Interviewer: The target is a polymerase beta nucleotidyltransferase domain-containing protein: MVYTLNQIQSMTIPVFKANGIVKAIIFGSYAKGIATEDSDIDICIDSQGKLKGLDFIGLSEDIRKKLQKEVDLIDITHIDNNSKVEQEIKNTGVIIYEV

The starting nanobody is: QVQLVESGGGLVQPGGSLRLSCVASGFTFSTIEANWFRQAPGKEREFVAGVFLKDGEKYYADSVKGRFTVSRDDAKNTVYLQMNSLKPEDTGVYYCKRYDLQQPRMLWGQGTQVTVSS

Modelled complex:
Amino acid sequence: MVYTLNQIQSMTIPVFKANGIVKAIIFGSYAKGIATEDSDIDICIDSQGKLKGLDFIGLSEDIRKKLQKEVDLIDITHIDNNSKVEQEIKNTGVIIYEV
Amino acid sequence: QVQLVESGGGLVQPGGSLRLSCVASGFTFSTIEANWFRQAPGKEREFVAGVFLKDGEKYYADSVKGRFTVSRDDAKNTVYLQMNSLKPEDTGVYYCKRYDLQQPRMLWGQGTQVTVSS
Repeated sequence: MVYTLNQIQSMTIPVFKANGIVKAIIFGSYAKGIATEDSDIDICIDSQGKLKGLDFIGLSEDIRKKLQKEVDLIDITHIDNNSKVEQEIKNTGVIIYEV
Repeated sequence: QVQLVESGGGLVQPGGSLRLSCVASGFTFSTIEANWFRQAPGKEREFVAGVFLKDGEKYYADSVKGRFTVSRDDAKNTVYLQMNSLKPEDTGVYYCKRYDLQQPRMLWGQGTQVTVSS
């Protein structure tokens, strides 16, 4: 199944709220509109540095179970300046949650 | 191209030890996160242990805490899982999962079988 961004947003907002996430950005193939049934869902989150270790893994697994698709979750604080992932998020990212 | 290869699995008696290896090519450890997952037949995949390679912080599932240790050898691009005091419940295929921040995508190894049995 290939989700729409609206479907992903609807299904993930409660999980982001429950985990204190302040911003979530989809990037990669879903953000570019070229996702296939085998595509992972790429999400960058901002937790203001509060979500780490097992809590971060738990969030990732909760989203994976909810969507029944692999999720590549990254924290915005772990992205190196001028990296390829930073550039992709800036150029193609779509905000799906923001407080 | 980047590939992950796990090794070190096998058959071991309860109370025994094994050391798993996850070897990667083309990574620097400062740019990747490394996690170990396991899956028994008919069960969902579960997290075991991991390390944020950028700052070296380690984290463990409650079921393995105090028995398993994750470590790394940056010169060999290798992440290890030392498994001590093994129990039959630890049986499963162990997978290494690492995120490549330079080419943003998740990579999985093929898995290595661990069997803890009398």

Designer: All structures, and all verdicts on whether binding rises, falls or holds, are computed rather than measured.

Interviewer: Numbering each chain sequentially, the first round is L101F in CDR3, where the binder's leucine rests on target Val85. Is predicted binding tighter or looser?

Designer: Looser, so the starting design remains the reference, our best so far. Phenylalanine still meets Val85, but binder Tyr59 loses contact with target Ile57. The larger ring may shift how the binder sits.

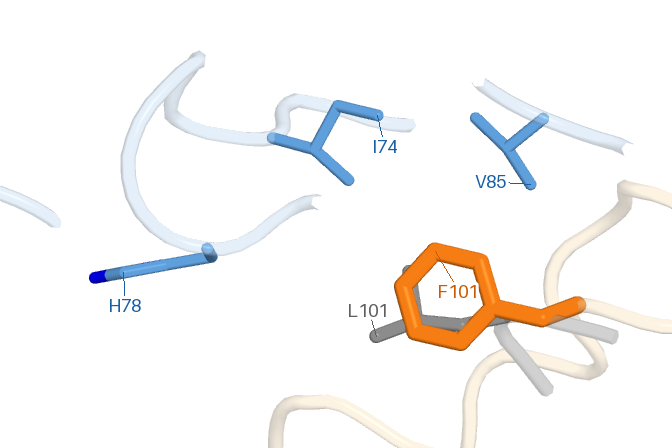
L101F beside target Ile74, His78 and Val85, with the old side chain gray, the new one orange and target residues blue. These views use one predicted model apiece and draw its polar contacts as dashes; the text follows the consensus of the predictions, so the two can differ.

Interviewer: L101R puts arginine in place of that same leucine on Val85. Is that positive, negative or null for predicted affinity?

Designer: Strongly negative, most likely. No reliable bound arrangement emerges. A long, charged side chain is probably a poor partner for the target's nonpolar valine.

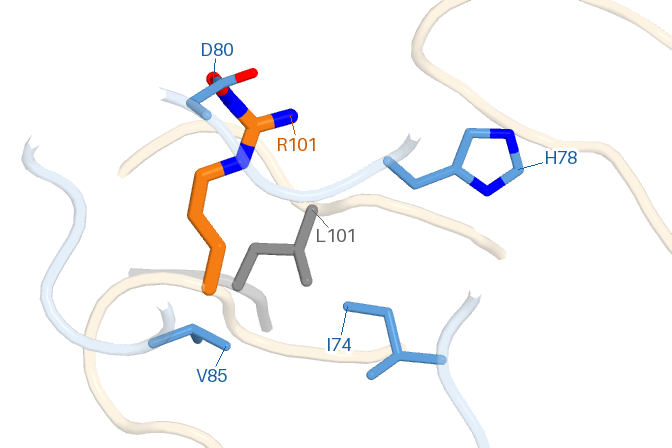
L101R with target Ile74, His78, Asp80 and Val85.

Interviewer: Tyr99 in CDR3 lies against target Asp72 and Ile74. Is Y99V expected to let the binder engage more strongly?

Designer: No, far less strongly, and its placement becomes uncertain. Valine may be too short to cover the target strand as an aromatic ring can.

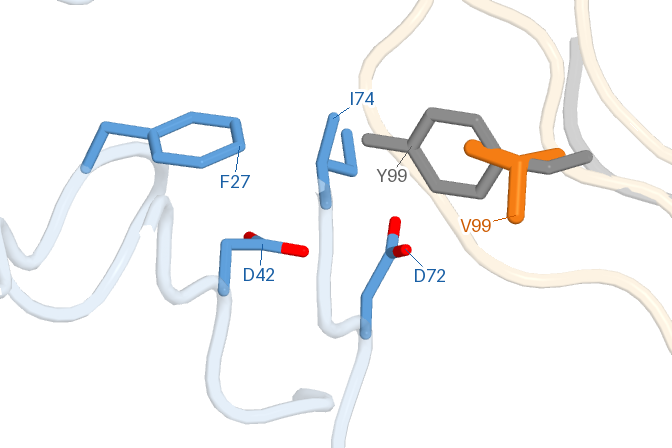
Y99V with target Phe27, Asp42, Asp72 and Ile74.

Interviewer: Tyr59 in CDR2 covers target Gly53, Leu54 and Ile57. How does Y59D compare with the reference in predicted affinity?

Designer: It falls far short, with no dependable pose. The likely trouble is trading a broad ring for a small charged group, which is costly to strip of water against a nonpolar helix surface.

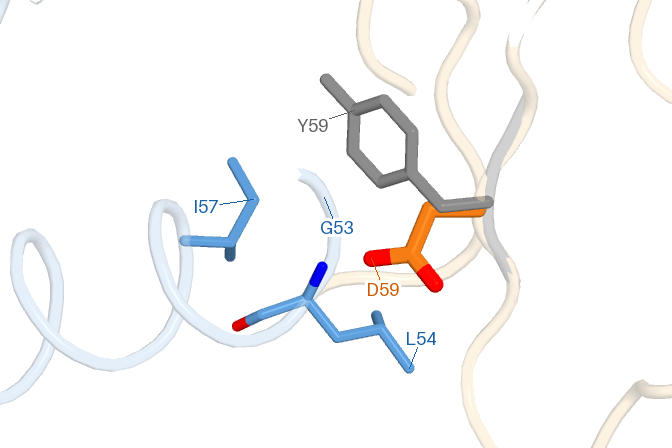
Y59D laid onto the earlier design's pose, with target Gly53, Leu54 and Ile57.

Interviewer: The binder's Lys54, also in CDR2, forms a salt bridge with target Asp80. After K54Y, is the binder predicted to attach better?

Designer: No, less well, and the complex cannot be modelled with confidence. Tyrosine has no positive charge to offer the aspartate, which may contribute.

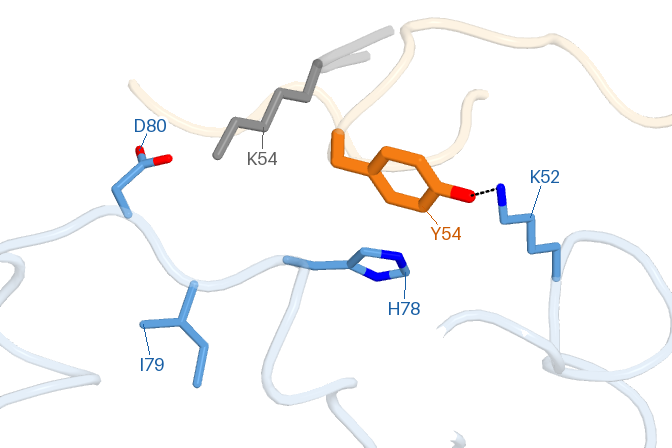
K54Y with target Lys52, His78, Ile79 and Asp80.

Interviewer: Pro104 in CDR3 touches target Lys84 and Val85. Choose a label for P104I: beneficial, detrimental or neutral.

Designer: Beneficial, by prediction, and this becomes the reference. Isoleucine keeps both contacts and reaches Glu88 on the same target helix. Its branched hydrocarbon probably covers more of that surface, where even charged residues have nonpolar stems to lean on.

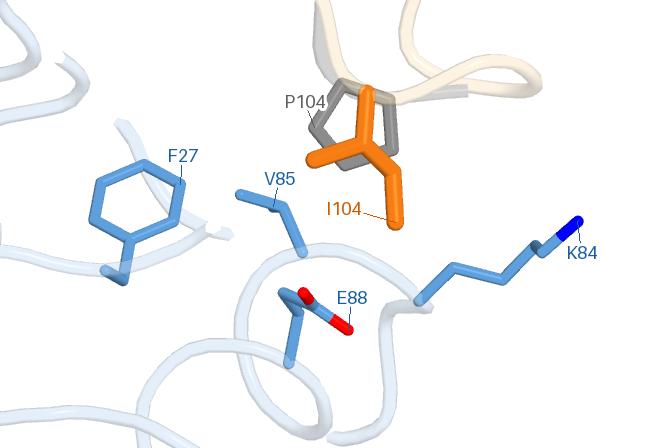
P104I with target Phe27, Lys84, Val85 and Glu88.

Interviewer: With Ile104 carried forward in the binder, N35F replaces a CDR1 asparagine that only grazes target Ile57. Tighter or looser?

Designer: Looser, as computed. Phenylalanine does settle against Ile57, and binder Tyr99 gains target Val85. However, binder Ile32 loses target Ile74, and binder Arg45 loses its packing against target Arg64. Fitting the ring in may disturb more than it adds.

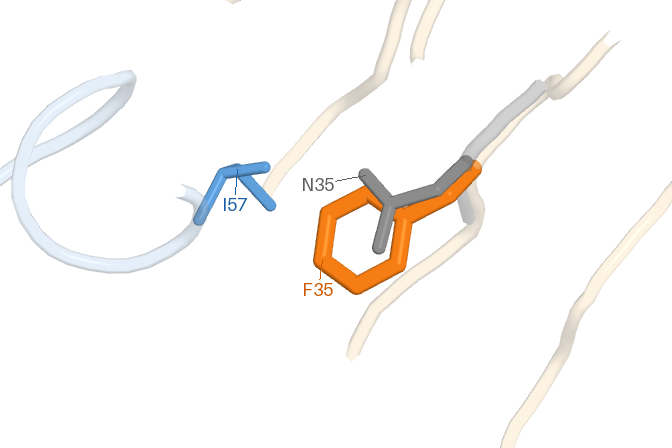
N35F beside target Ile57.

Interviewer: Ile32 in CDR1 nestles against target Ile74 and His78. How would you rate I32F for predicted affinity?

Designer: Most likely very negative. There is no trustworthy pose to inspect, but the space may be too tight for a rigid ring, however hydrophobic.

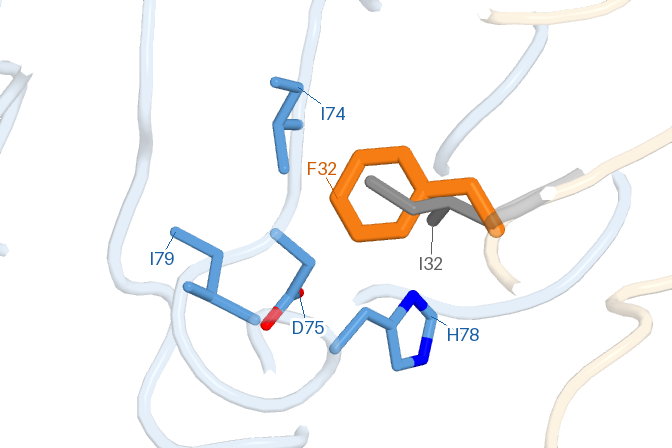
I32F with target Ile74, Asp75, His78 and Ile79.

Interviewer: I104G removes the binder side chain lying along target Lys84, Val85 and Glu88. Will the binder engage more strongly?

Designer: No, less strongly, the prediction says. Glycine merely brushes target Phe27, Asp42 and Val85. This supports the idea that nonpolar bulk matters here, though glycine may also make the loop floppier.

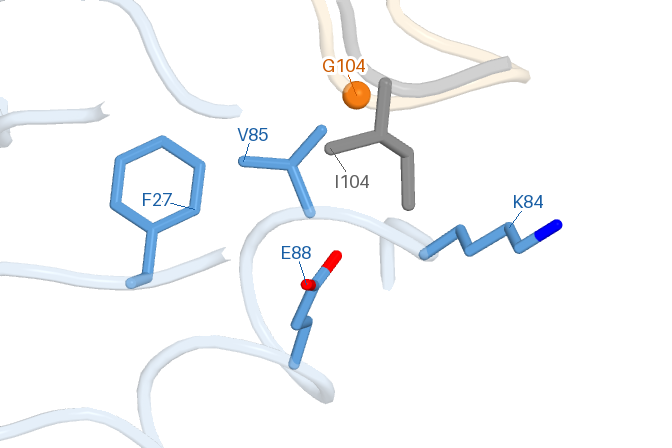
I104G with target Phe27, Lys84, Val85 and Glu88.

Interviewer: Back at the binder's Ile32, against target Ile74 and His78, how does I32T compare with the reference?

Designer: It is predicted to fall far short, and the binding mode is unresolved. Threonine is branched like isoleucine, but smaller and polar. Taken with the phenylalanine result, this suggests that both size and hydrophobicity count.

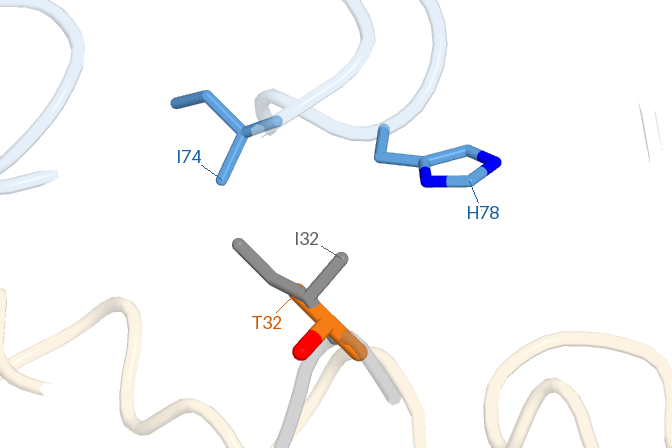
I32T with target Ile74 and His78.

Interviewer: Glu33 in CDR1 makes only glancing contact with target Phe56. Does the modelled binder attach better after E33G?

Designer: No, much less well, and it finds no convincing position. So faint a contact doesn't explain the loss. Perhaps glycine loosens the loop that holds the binder's neighbouring Ile32 in place.

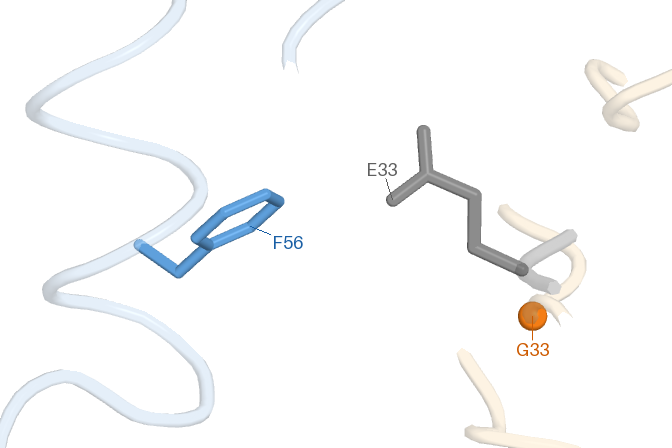
E33G beside target Phe56.

Interviewer: In the current reference, binder Tyr99 sits on target Ile74. Is Y99F beneficial, detrimental or neutral?

Designer: Neutral in the prediction, so tyrosine stays. Phenylalanine keeps Ile74 and adds target Val85. Binder Ile104 picks up target Phe27, while binder Arg45 stops packing against target Arg64. Given how valine fares here, the ring seems to matter more than the hydroxyl.

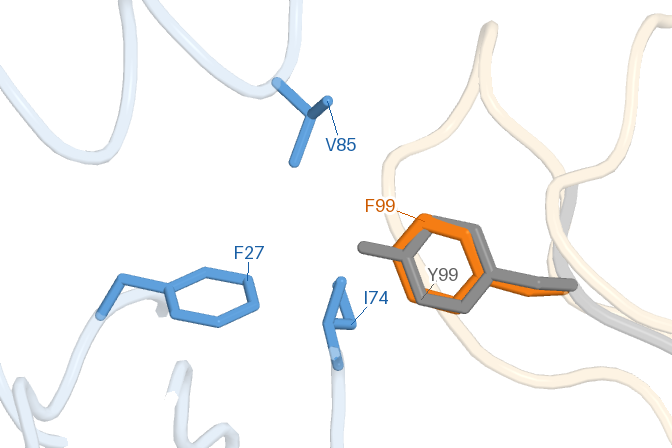
Y99F with target Phe27, Ile74 and Val85.

Interviewer: Y59H changes the binder's ring over target Gly53, Leu54 and Ile57. Should we expect tighter or looser binding?

Designer: Looser. Histidine retains only the Gly53 contact. Its smaller, more polar ring apparently cannot cover the target's leucine and isoleucine as tyrosine does.

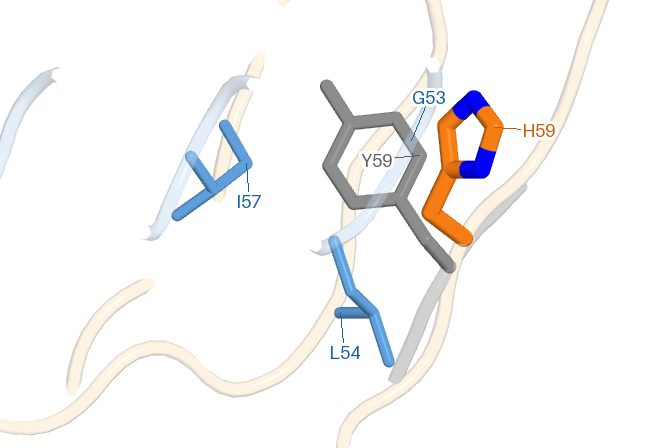
Y59H with target Gly53, Leu54 and Ile57.

Interviewer: And Y59G, which takes the tyrosine side chain off those same residues altogether: positive, negative or null?

Designer: Heavily negative for predicted affinity, with no clear docking arrangement. Glycine offers the helix no side chain, which plausibly explains why it costs more than histidine.

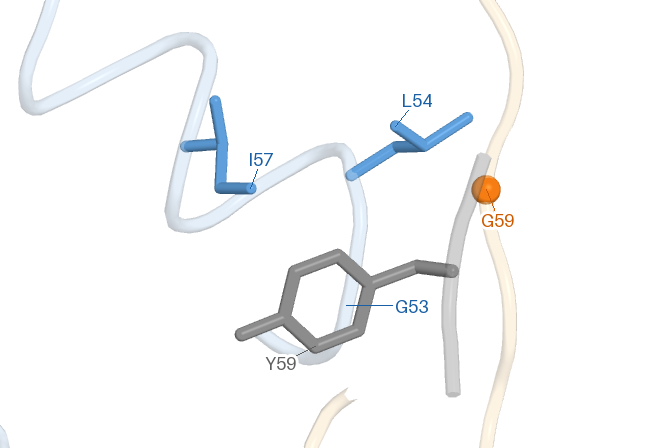
Y59G with target Gly53, Leu54 and Ile57.

Interviewer: Met106 in CDR3 leans on target Asp72 and makes a backbone hydrogen bond to it. Will M106Y strengthen engagement?

Designer: Yes, it is predicted to, and this is the new reference. Tyrosine preserves both interactions and adds a hydrogen bond to the backbone of target Leu73. The ring probably holds its hydroxyl where the strand has a backbone group available, an opportunity methionine is poorly equipped to use.

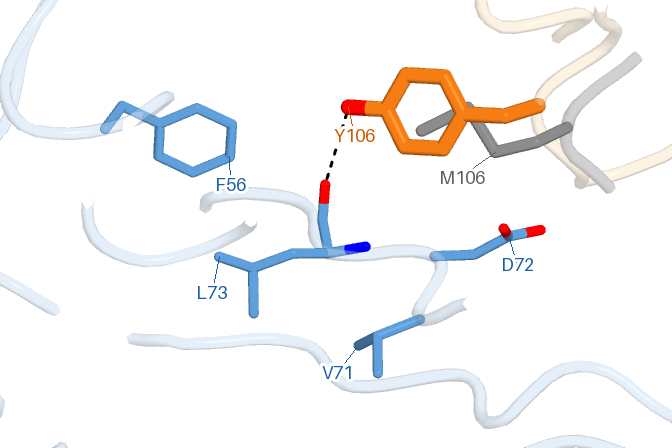
M106Y with target Phe56, Val71, Asp72 and Leu73.

Interviewer: Y106K replaces that new tyrosine, with its bonds to target Asp72 and Leu73. How does it compare with the reference?

Designer: It falls far short in computed affinity. Lysine still touches Asp72, but both hydrogen bonds disappear. A positive charge near the aspartate seems no substitute for a close fit along the strand.

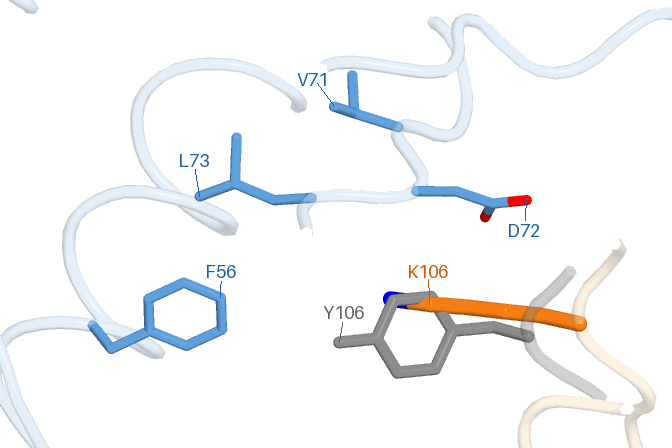
Y106K with target Phe56, Val71, Asp72 and Leu73.

Interviewer: This round combines E33D and L101V. Binder Glu33 skims target Phe56, and binder Leu101 rests on target Val85. Is attachment predicted to be better than before?

Designer: Yes, far better, and both replacements join the reference. Each shorter residue keeps its predecessor's contact, and the differences appear elsewhere. Binder Lys54 gives up its salt bridge with target Asp80, instead lying against target His78 and hydrogen bonding to the backbone of target Ile79. Binder Glu57 gains a hydrogen bond to the backbone of target Gly53, while binder Arg45 loses its packing against target Arg64. The shorter side chains may let CDR2 seat more favorably, but neither replacement can be credited alone.

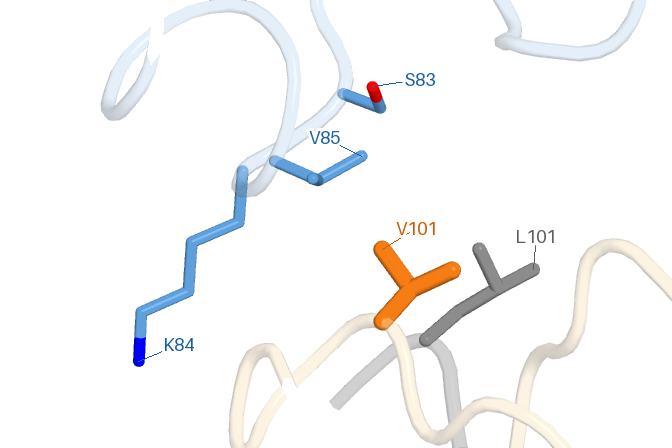
L101V with target Ser83, Lys84 and Val85.

Interviewer: Binder Tyr59 now contacts target Gly53 and Ile57. Which label fits Y59R: beneficial, detrimental or neutral?

Designer: Severely detrimental, as modelled. Arginine keeps both contacts, binder Lys54 regains its salt bridge with target Asp80, and binder Phe52 loses target Gly53. Those changes hardly explain so large a drop. As with the other replacements here, the nonpolar patch may simply prefer a broad, uncharged ring.

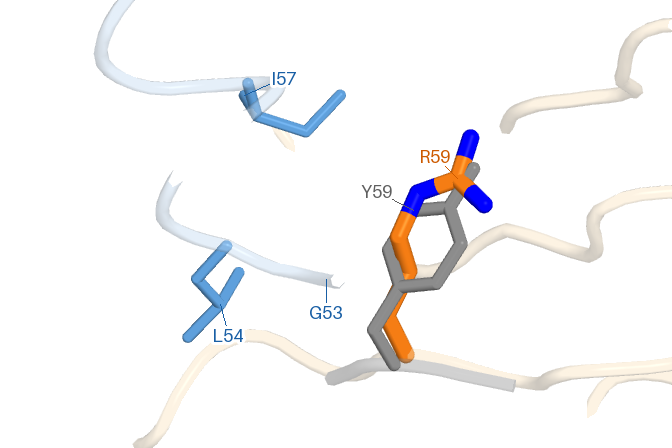
Y59R with target Gly53, Leu54 and Ile57.

Interviewer: Which design comes out best overall?

Designer: The one carrying E33D, L101V, P104I and M106Y. It has a confidently modelled interface and is predicted to bind far better than the start.

Its sequence is: QVQLVESGGGLVQPGGSLRLSCVASGFTFSTIDANWFRQAPGKEREFVAGVFLKDGEKYYADSVKGRFTVSRDDAKNTVYLQMNSLKPEDTGVYYCKRYDVQQIRYLWGQGTQVTVSS

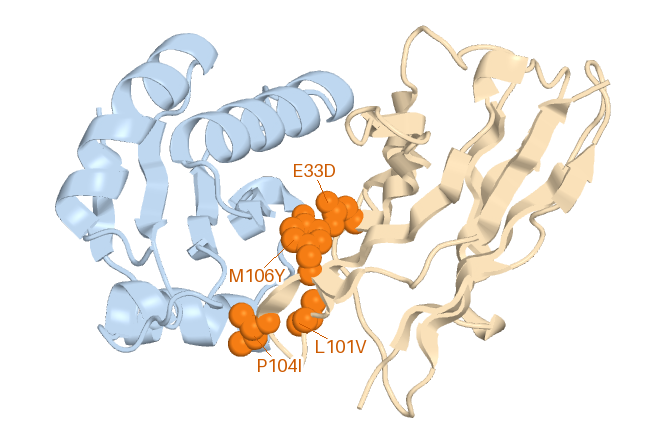
The whole final complex, with the target pale blue, the binder pale orange and the side chains that differ from the start as orange spheres.

Interviewer: What does this target want from a binder?

Designer: The predictions favor closely sized nonpolar side chains, supported by hydrogen bonds to the target's backbone. In CDR3, that means Ile104 against target Phe27, Lys84, Val85 and Glu88, and Tyr106 bonding to target Asp72 and Leu73. Binder position 99 takes tyrosine or phenylalanine over target Ile74 and Val85. Position 101 suits an aliphatic residue, with valine favored in combination with binder Asp33.

In the other loops, they favor Ile32 against target Ile74 and His78, and Tyr59 on target Gly53 and Ile57. Binder Lys54 is preferred to tyrosine and ends up bonding to the target's backbone. The binder's Phe47 and Phe52 add packing, its Glu57 a hydrogen bond and its Arg45 a salt bridge with target Glu70, though no round varies these.

The predictions argue against charge at binder position 59, arginine at 101, lysine at 106, phenylalanine at 32, 35 or 101, and glycine at 33, 59 or 104. They also disfavor threonine at 32 and shrinking the rings at 59 and 99. A new contact is best judged alongside what happens to the rest of the interface.